# Nanobody design against a DUF1653 domain-containing protein from Oscillospiraceae

Target sequence: MAGRRICAGYYRRYDGKTVYVISTATDADTGEEIVIWTTYPFADVPRYCTSSKKSFCSFMEVNGERRAKYKRLMNMKISEAAIERLEDEGFRGPVRKRHCR

Starting nanobody (both chains numbered sequentially): QVQLQESGGGLVQAGESLRLSCAASGGTISTYDMGWFRQAPGKEREFVASIDAEGGTTYAMDFVKGRFTISRDNSKNTLYLQMNSLKPEDTAVYYCAAGLGRPAGFLPEEYDYWGQGTQVTVSS

A model of the two together, with the target as the first chain:
């Protein structure tokens, strides 16, 4: 069901917050695919979070109406400063060369 | 500090309805993001639904498919969860939770105050 590729980029969460998906990874202990993301703008909440791909691709009801838990913001692009920050944190390659539209 | 007490749980047959109540004291519930979570044996605590402070926007997990409705009555300082069309899979301890002034998410760590829980058992 959640066979779609999760692309790096900005996403709107069901509650209006914006997050940046850095990449996906595989949980070495369970084999489960996970999504790695951080909040934007930067807040006191932990900087790096994970969610299973199944949960990330799931839905919420907001005032009774079904809404994707995360929706990609195709028109919001990562800045060079943000790329440099992620590279300083050890995230390389996938941030710069994602084949996703 | 707000204190929360759930009630209204019990044993019901599949297809029946149940309304859970969460009475609050020591604080005004409309100033908190309020949520319902549940925990079945052997499982992690799972988000069910929440209602934002003041504005009252409600959020619910898709698995309830409109069967559960969160609401509050500010005059009674009480949060509710109306559960319709109950299924055996809904069997769990249900917890009421309150969070301080941030949009309530689905993570238990985002909530500061918790009730002790009320058992809901749905038999086939």
């Amino acid at each position: 069901m959640a066979g779609r590729r999760i692309c790096a980029g900005y996403y709107r969460r069901y509650d209006g917050k914006t997050v940046y998906v850095i990449s996906t990874a595989t949980d070495a202990d369970t084999g489960e695919e996970i999504v790695i993301w951080t909040t934007y703008p930067f807040a006191d909440v932990p900087r790096y979070c994970t969610s299973s791909k199944k949960s990330f691709c799931s839905f919420m009801e907001v005032n009774g109406e079904r809404r994707a838990k995360y929706k990609r913001l195709m028109n919001m692009k990562i800045s060079e400063a943000a790329i440099e920050r992620l590279e300083d944190e050890g995230f390389r390659g996938p941030v710069r060369k994602r084949h996703c539209r | 500090q707000v204190q929360l007490q759930e009630s209204g749980g019990g044993l019901v047959q599949a297809g029946e309805s149940l309304r859970l109540s969460c009475a609050a004291s020591g604080g005004t519930i409309s100033t908190y993001d309020m949520g319902w979570f549940r925990q079945a044996p052997g499982k992690e605590r799972e988000f069910v639904a929440s209602i934002d402070a003041e504005g009252g926007t409600t959020y619910a997990m898709d698995f309830v498919k409109g069967r559960f409705t969160i609401s509050r009555d500010n005059s009674k300082n009480t949060l509710y969860l109306q559960m319709n069309s109950l299924k055996p899979e809904d069997t769990a301890v249900y917890y009421c939770a309150a969070g301080l002034g941030r949009p309530a998410g689905f993570l238990p760590e985002e909530y500061d105050y918790w009730g002790q829980g009320t058992q809901v058992t749905v038999s086939s």

All structures and outcomes described here were predicted by a model, and none was measured in an experiment.

## 1. Leu107Tyr/Glu109Trp

Leu107Tyr/Glu109Trp left predicted binding about the same. Neither original CDR3 residue had touched the target consistently. Both new rings lay against the target's Trp37, and the binder's Trp109 also reached target Arg47 and Cys49. Aromatic rings suit such surfaces, yet the added contacts brought no clear gain, and the starting design remained the running best.

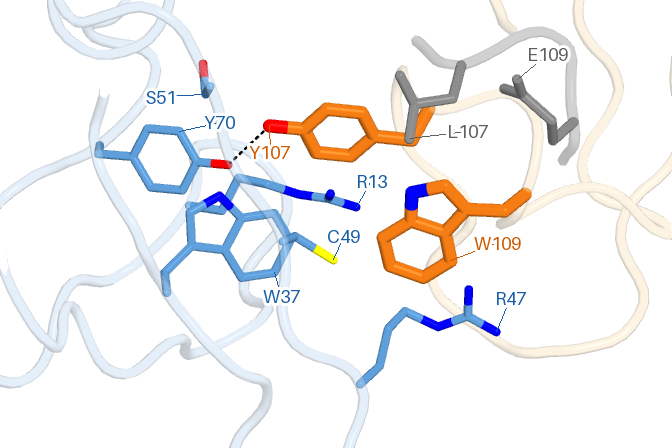
Leu107Tyr/Glu109Trp near target Trp37, Arg47 and Cys49, with old side chains in gray, new ones in orange and target residues in blue. Dashes in these pictures mark polar contacts in a single prediction; the text follows the consensus of the predictions, so the two can differ.

## 2. Gly105Glu/Phe106Ile

Gly105Glu/Phe106Ile was predicted to bind far more weakly. In CDR3, Gly105 had grazed the target's Arg13 and Tyr14, while Phe106 had rested against target Tyr14 and Lys69. The candidate could not be placed reliably and was dropped. Glutamate may have crowded the loop, or isoleucine may have fitted poorly where a flat ring had been.

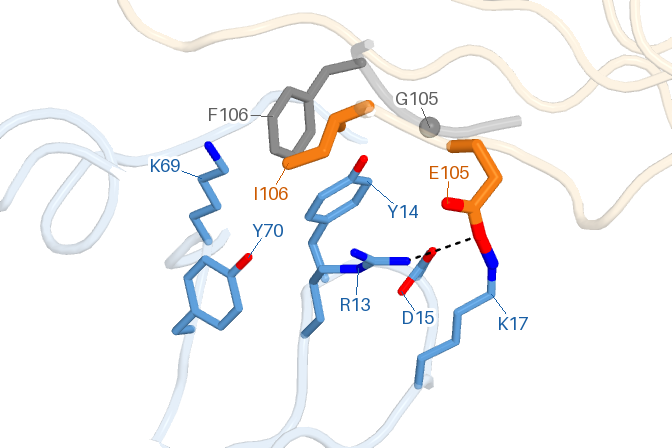
Gly105Glu/Phe106Ile beside target Arg13, Tyr14 and Lys69.

## 3. Thr58Ile/Pro103Leu/Phe106Trp

With Thr58Ile/Pro103Leu/Phe106Trp, predicted binding became much weaker. Thr58 in CDR2 had formed backbone and side-chain hydrogen bonds with the target's Asn63, and Pro103 had leaned on target Lys17. Isoleucine removed the former's hydroxyl, leucine loosened the loop, and tryptophan added bulk beside target Tyr14. No dependable pose emerged to separate these effects, and none was kept.

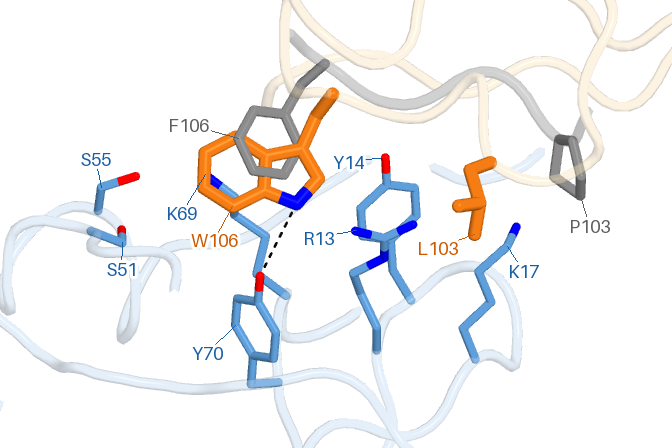
Pro103Leu and Phe106Trp with target Tyr14, Lys17 and Lys69.

## 4. Thr57Ser/Tyr59Leu/Phe106Glu

Thr57Ser/Tyr59Leu/Phe106Glu was also expected to bind far more weakly. In CDR2, Thr57 had only brushed the target's Val62 and Asn63, but Tyr59 had covered target Tyr14, Asp15 and Val62. The candidate lost both rings flanking target Tyr14 and put a charge in place of one, which may explain its uncertain placement. It was set aside.

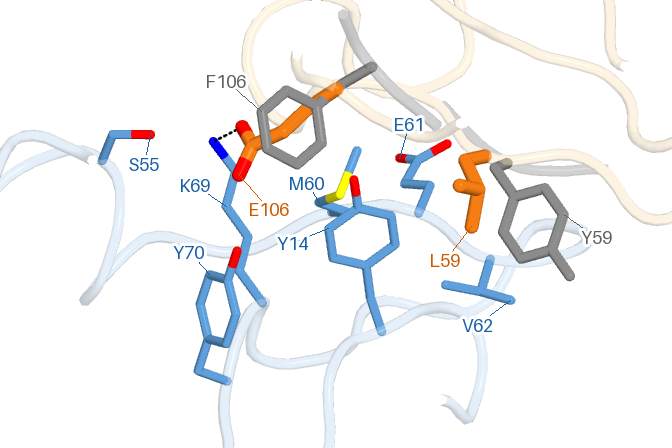
Tyr59Leu and Phe106Glu around target Tyr14, Val62 and Lys69.

## 5. Tyr59Thr/Phe106Leu

Predicted binding was far weaker for Tyr59Thr/Phe106Leu. The same two binder rings gave way to smaller, uncharged side chains, and the model found no convincing complex. Reduced packing around the target's Tyr14 was a possible cause, though neither replacement could be blamed individually. The running best stood.

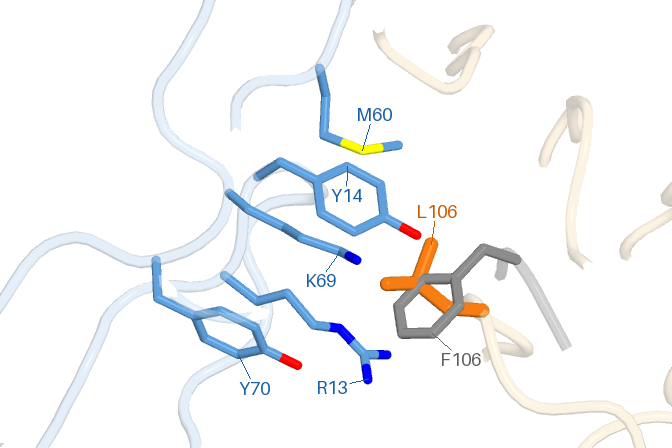
Phe106Leu among target Tyr14, Met60 and Lys69.

## 6. Ala104Gly/Phe106Leu

Ala104Gly/Phe106Leu was predicted to bind more tightly. Ala104 had lacked a lasting contact, whereas Gly104 formed a backbone hydrogen bond with the target's Tyr14. Leu106 kept the packing against that tyrosine and exchanged target Lys69 for Met60, a good hydrophobic partner. Glycine may have let CDR3 settle differently.

The gain came despite three losses: binder Phe47 left target Met60, binder Pro103 left target Lys17, and binder Thr58 gave up one hydrogen bond to target Asn63. Both replacements entered the running best, showing that Leu106 could work in a different combination from candidate 5.

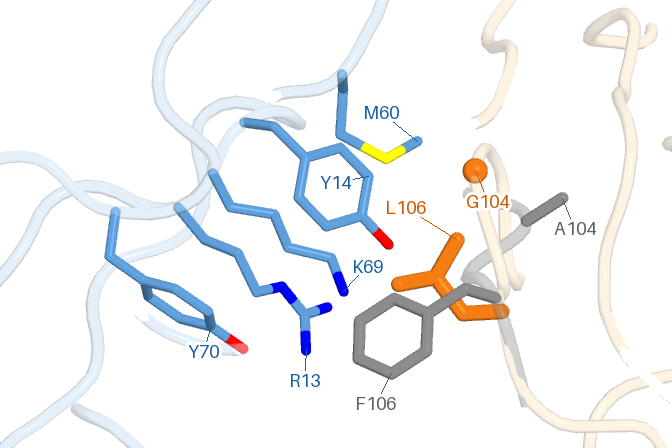
Ala104Gly/Phe106Leu next to target Tyr14, Met60 and Lys69.

## 7. Gly56Ser/Gly105Asp/Leu106Tyr

Gly56Ser/Gly105Asp/Leu106Tyr was computed to bind much more weakly. The binder's Gly56 and Gly105 had sat at the edges of target Asn63 and Tyr14, respectively, and Leu106 had nestled against target Tyr14 and Met60. Replacing glycines restricts the backbone, and tyrosine needs more room than leucine. Either could have mattered, but there was no reliable pose to inspect. The candidate was discarded.

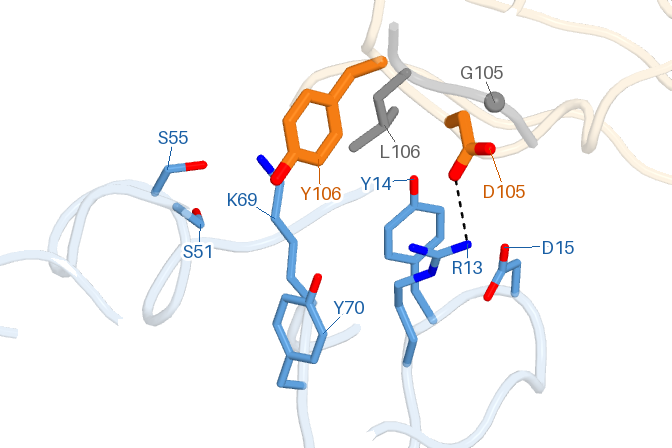
Gly105Asp and Leu106Tyr near target Arg13, Tyr14 and Asp15.

## 8. Thr57Tyr/Leu106Tyr

The model predicted far weaker binding for Thr57Tyr/Leu106Tyr. One large ring replaced a threonine that had skimmed the target's Val62 and Asn63, and another replaced the leucine against target Tyr14 and Met60. The complex was unresolved, and neither was retained. A second setback with binder Tyr106 suggested a poor fit there, although it was never tested alone.

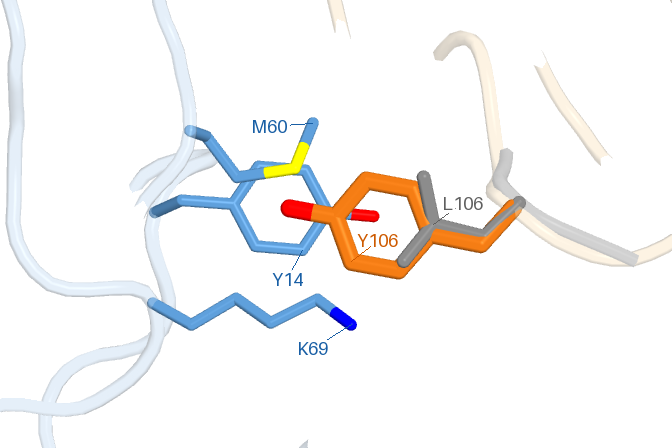
Leu106Tyr with target Tyr14, Met60 and Lys69, the candidate overlaid on the earlier design's pose.

## 9. Tyr59Gly/Gly104Ala

Tyr59Gly/Gly104Ala was expected to bind far more weakly. It stripped away the binder side chain covering target Tyr14, Asp15 and Val62, and restored alanine where glycine had hydrogen-bonded to target Tyr14. No trustworthy pose remained, so the running best was unchanged. Like candidate 5, it combined Ala104 with Leu106, hinting that the leucine depended on the nearby glycine, though both candidates also altered binder position 59.

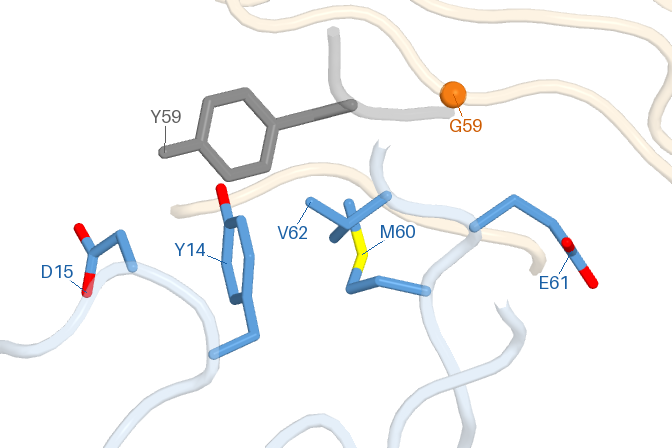
Tyr59Gly facing target Tyr14, Asp15 and Val62.

## 10. Tyr59Phe/Arg102Asp

For Tyr59Phe/Arg102Asp, the prediction was again much weaker binding. Phenylalanine preserved the ring that had met the target's Tyr14, Asp15 and Val62, removing only the hydroxyl. Aspartate reversed the charge of a CDR3 residue with no persistent target contact. The earlier contacts did not readily explain why this candidate could not be docked with confidence, and it was dropped.

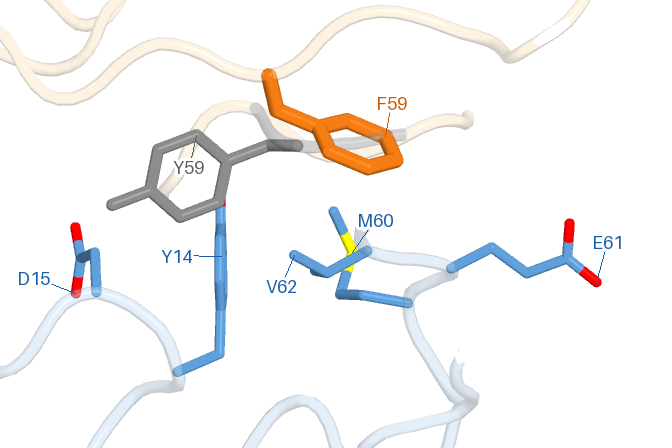
Tyr59Phe alongside target Tyr14, Asp15 and Val62.

## 11. Thr57Ala/Gly104Ser

Thr57Ala/Gly104Ser was predicted to bind more weakly. Ala57 still grazed the target's Asn63 but no longer Val62, and Ser104 preserved the backbone hydrogen bond to target Tyr14. New backbone hydrogen bonds even joined binder Lys65 to target Glu61 and binder Pro103 to target Arg13. These contacts offered little explanation for the decline, and the running best kept Thr57 and Gly104.

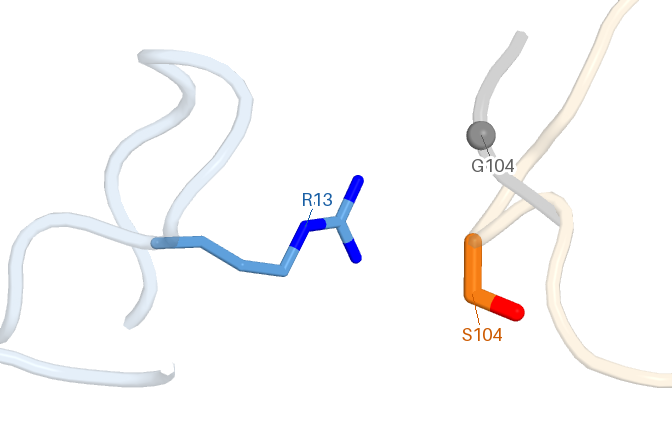
Gly104Ser near target Arg13, with the old binder overlaid on the new pose.

## 12. Tyr59Ser/Leu107Tyr/Glu109Trp

Tighter binding was predicted for Tyr59Ser/Leu107Tyr/Glu109Trp. Ser59 retained contact with the target's Tyr14 but released Asp15 and Val62. At two previously unengaged binder positions, Tyr107 lay against target Trp37 and hydrogen-bonded to target Tyr70, while Trp109 met target Arg47, whose flat, charged end suits an aromatic partner.

The rest of the interface shifted too. Binder Phe47 regained target Met60, Thr58 recovered its bond to target Asn63, and Pro103 formed a backbone hydrogen bond with target Lys17. Binder Gly66 and Gly104 lost their backbone bonds to target Glu61 and Tyr14, respectively, and Leu106 left target Met60.

All three replacements joined the running best. The aromatic pair had made little difference in candidate 1, so it may have needed Ser59 or the intervening CDR3 changes, or the serine may have supplied the gain.

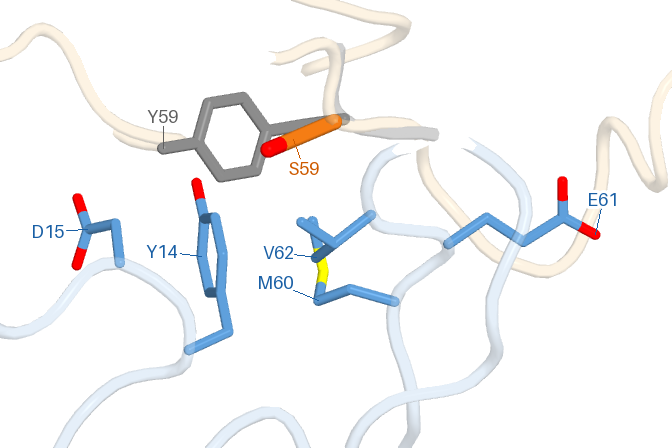
Tyr59Ser opposite target Tyr14, Asp15 and Val62.

## 13. Ser59Lys/Gly104Asp/Trp109Gln

Ser59Lys/Gly104Asp/Trp109Gln was modelled as binding far more weakly. It placed a long, charged side chain beside the target's Tyr14, added an acid where glycine had skirted target Arg13, Asp15 and Lys17, and removed the ring on target Arg47. Crowding or lost packing could account for the lack of a credible pose. None of the replacements was carried forward.

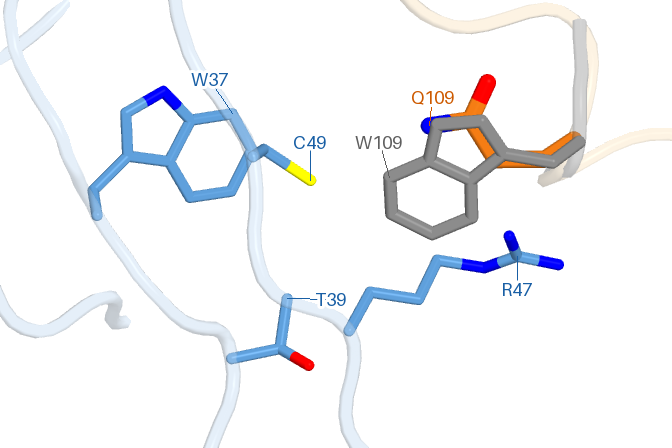
Trp109Gln near target Trp37 and Arg47, the candidate superimposed on the earlier design's pose.

## 14. Gly104Trp/Glu110Asp

Expected binding was much weaker with Gly104Trp/Glu110Asp. In the running best, Glu110 of CDR3 had formed salt bridges with the target's Arg13 and Lys17. Aspartate kept the charge but shortened the reach, while tryptophan put a large ring where glycine had lain close to those same target residues. Either might have disrupted this patch. The pose was uncertain, and the candidate was set aside.

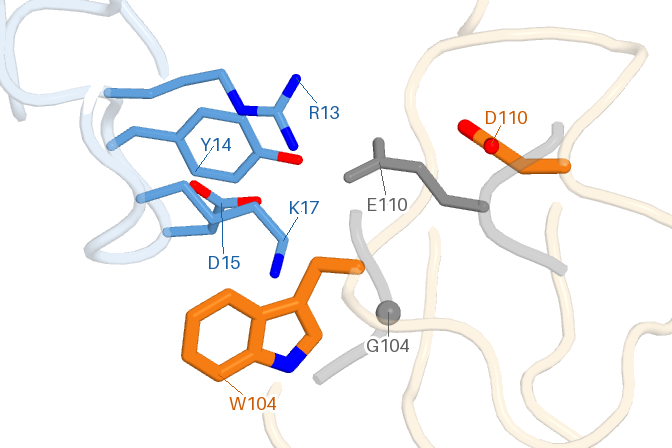
Gly104Trp/Glu110Asp by target Arg13, Asp15 and Lys17.

## 15. Thr58Ser/Ser59Asn

Thr58Ser/Ser59Asn was predicted to bind far more weakly. Serine retained a hydroxyl at the binder position bonded to target Asn63 but lacked threonine's branching, which favors an extended backbone. Asparagine enlarged the side chain against target Tyr14. That such modest replacements left no reliable complex suggested a sensitive stretch of CDR2. The running best stood.

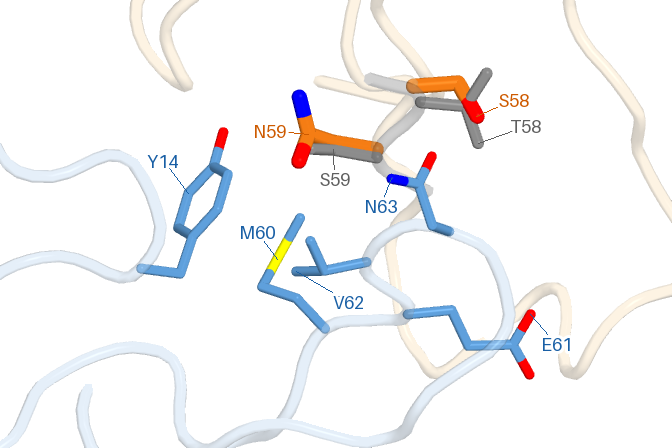
Thr58Ser/Ser59Asn with target Tyr14, Val62 and Asn63.

## 16. Thr57Ala/Leu106Phe

Thr57Ala/Leu106Phe gave much weaker predicted binding. Thr57 had been marginal to the target's Val62 and Asn63, while Leu106 had packed against target Arg13, Tyr14 and Lys69. The candidate had no dependable pose and was dropped. Phenylalanine had been accommodated in the starting design, so the remodelled loop may no longer have suited it. However, Thr57Ala had also appeared in the weaker candidate 11 and could have contributed.

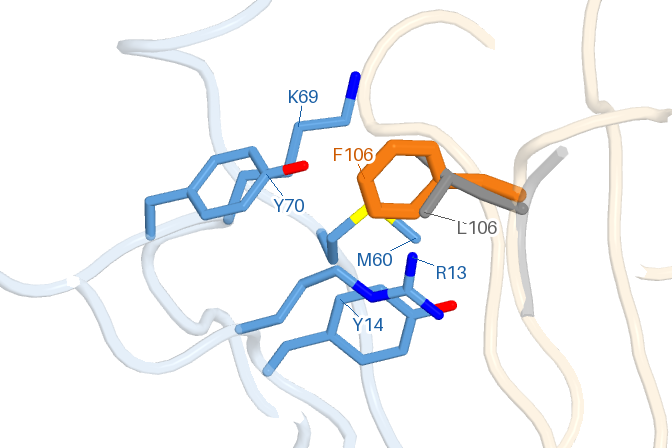
Leu106Phe amid target Arg13, Tyr14 and Lys69.

## 17. Arg102Gly/Pro103Arg

Arg102Gly/Pro103Arg was predicted to bind more tightly. Binder position 102 had no lasting contact before or after, and Arg103 only brushed the target's Lys17, to which Pro103 had made a backbone hydrogen bond. Binder Glu110 also lost its salt bridge to that lysine, while Leu106 gained a backbone hydrogen bond to target Tyr14. Adding glycine and removing proline may have freed CDR3 to seat better, since the new side chains offered little directly. Both replacements were kept.

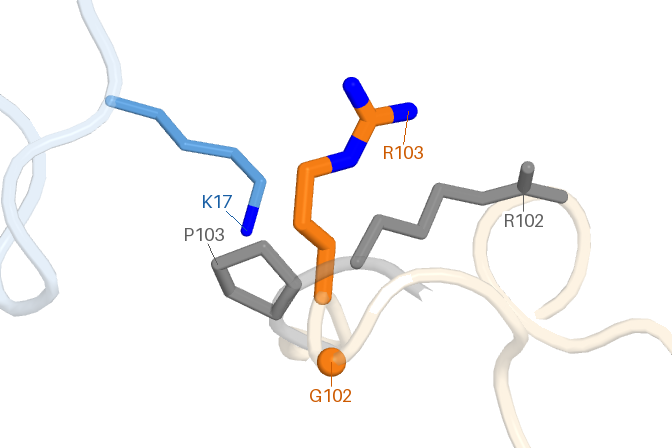
Arg102Gly/Pro103Arg near target Lys17.

## The resulting design

Candidate 17 was the best overall, with a confidently modelled interface, and was predicted to bind far more tightly than the starting nanobody. It carried Tyr59Ser/Arg102Gly/Pro103Arg/Ala104Gly/Phe106Leu/Leu107Tyr/Glu109Trp.

Final sequence: QVQLQESGGGLVQAGESLRLSCAASGGTISTYDMGWFRQAPGKEREFVASIDAEGGTTSAMDFVKGRFTISRDNSKNTLYLQMNSLKPEDTAVYYCAAGLGGRGGLYPWEYDYWGQGTQVTVSS

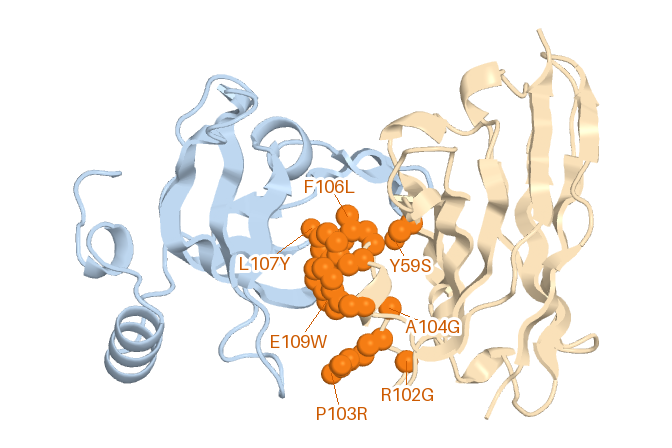
The whole final complex, with the target in pale blue, the binder in pale orange and side chains that differ from the start as orange spheres.

## What the predictions favor for this target

The predictions favored a binder that engaged two regions. CDR2 and the framework held the target's stretch from Phe59 to Arg66. Binder Thr58 hydrogen-bonded to target Asn63, and Ala60 paired its backbone with target Glu61. The hydrophobic binder residues Phe47 and Met61 covered target Met60. Binder Asp62 lay against target Phe59 and formed a salt bridge with target Arg66, despite the like charge of nearby target Glu61.

The other region centered on the target's Tyr14, flanked by a small serine at binder position 59 and a leucine at 106 that also reached target Arg13 and Lys69. The favored CDR3 had glycines at 102, 104 and 105, a tyrosine at 107 for target Trp37 and Tyr70, a tryptophan at 109 for target Arg47, and a glutamate at 110 for target Arg13.

The predictions argued against bulky or acidic side chains at binder position 104, acids at 105, replacing Thr57 or Thr58, and returning to a ring at 106 once the loop had changed. Every candidate combined replacements, so these preferences are best treated as belonging to combinations: Leu106 and the Tyr107/Trp109 pair each accompanied a predicted gain in one setting and none in another.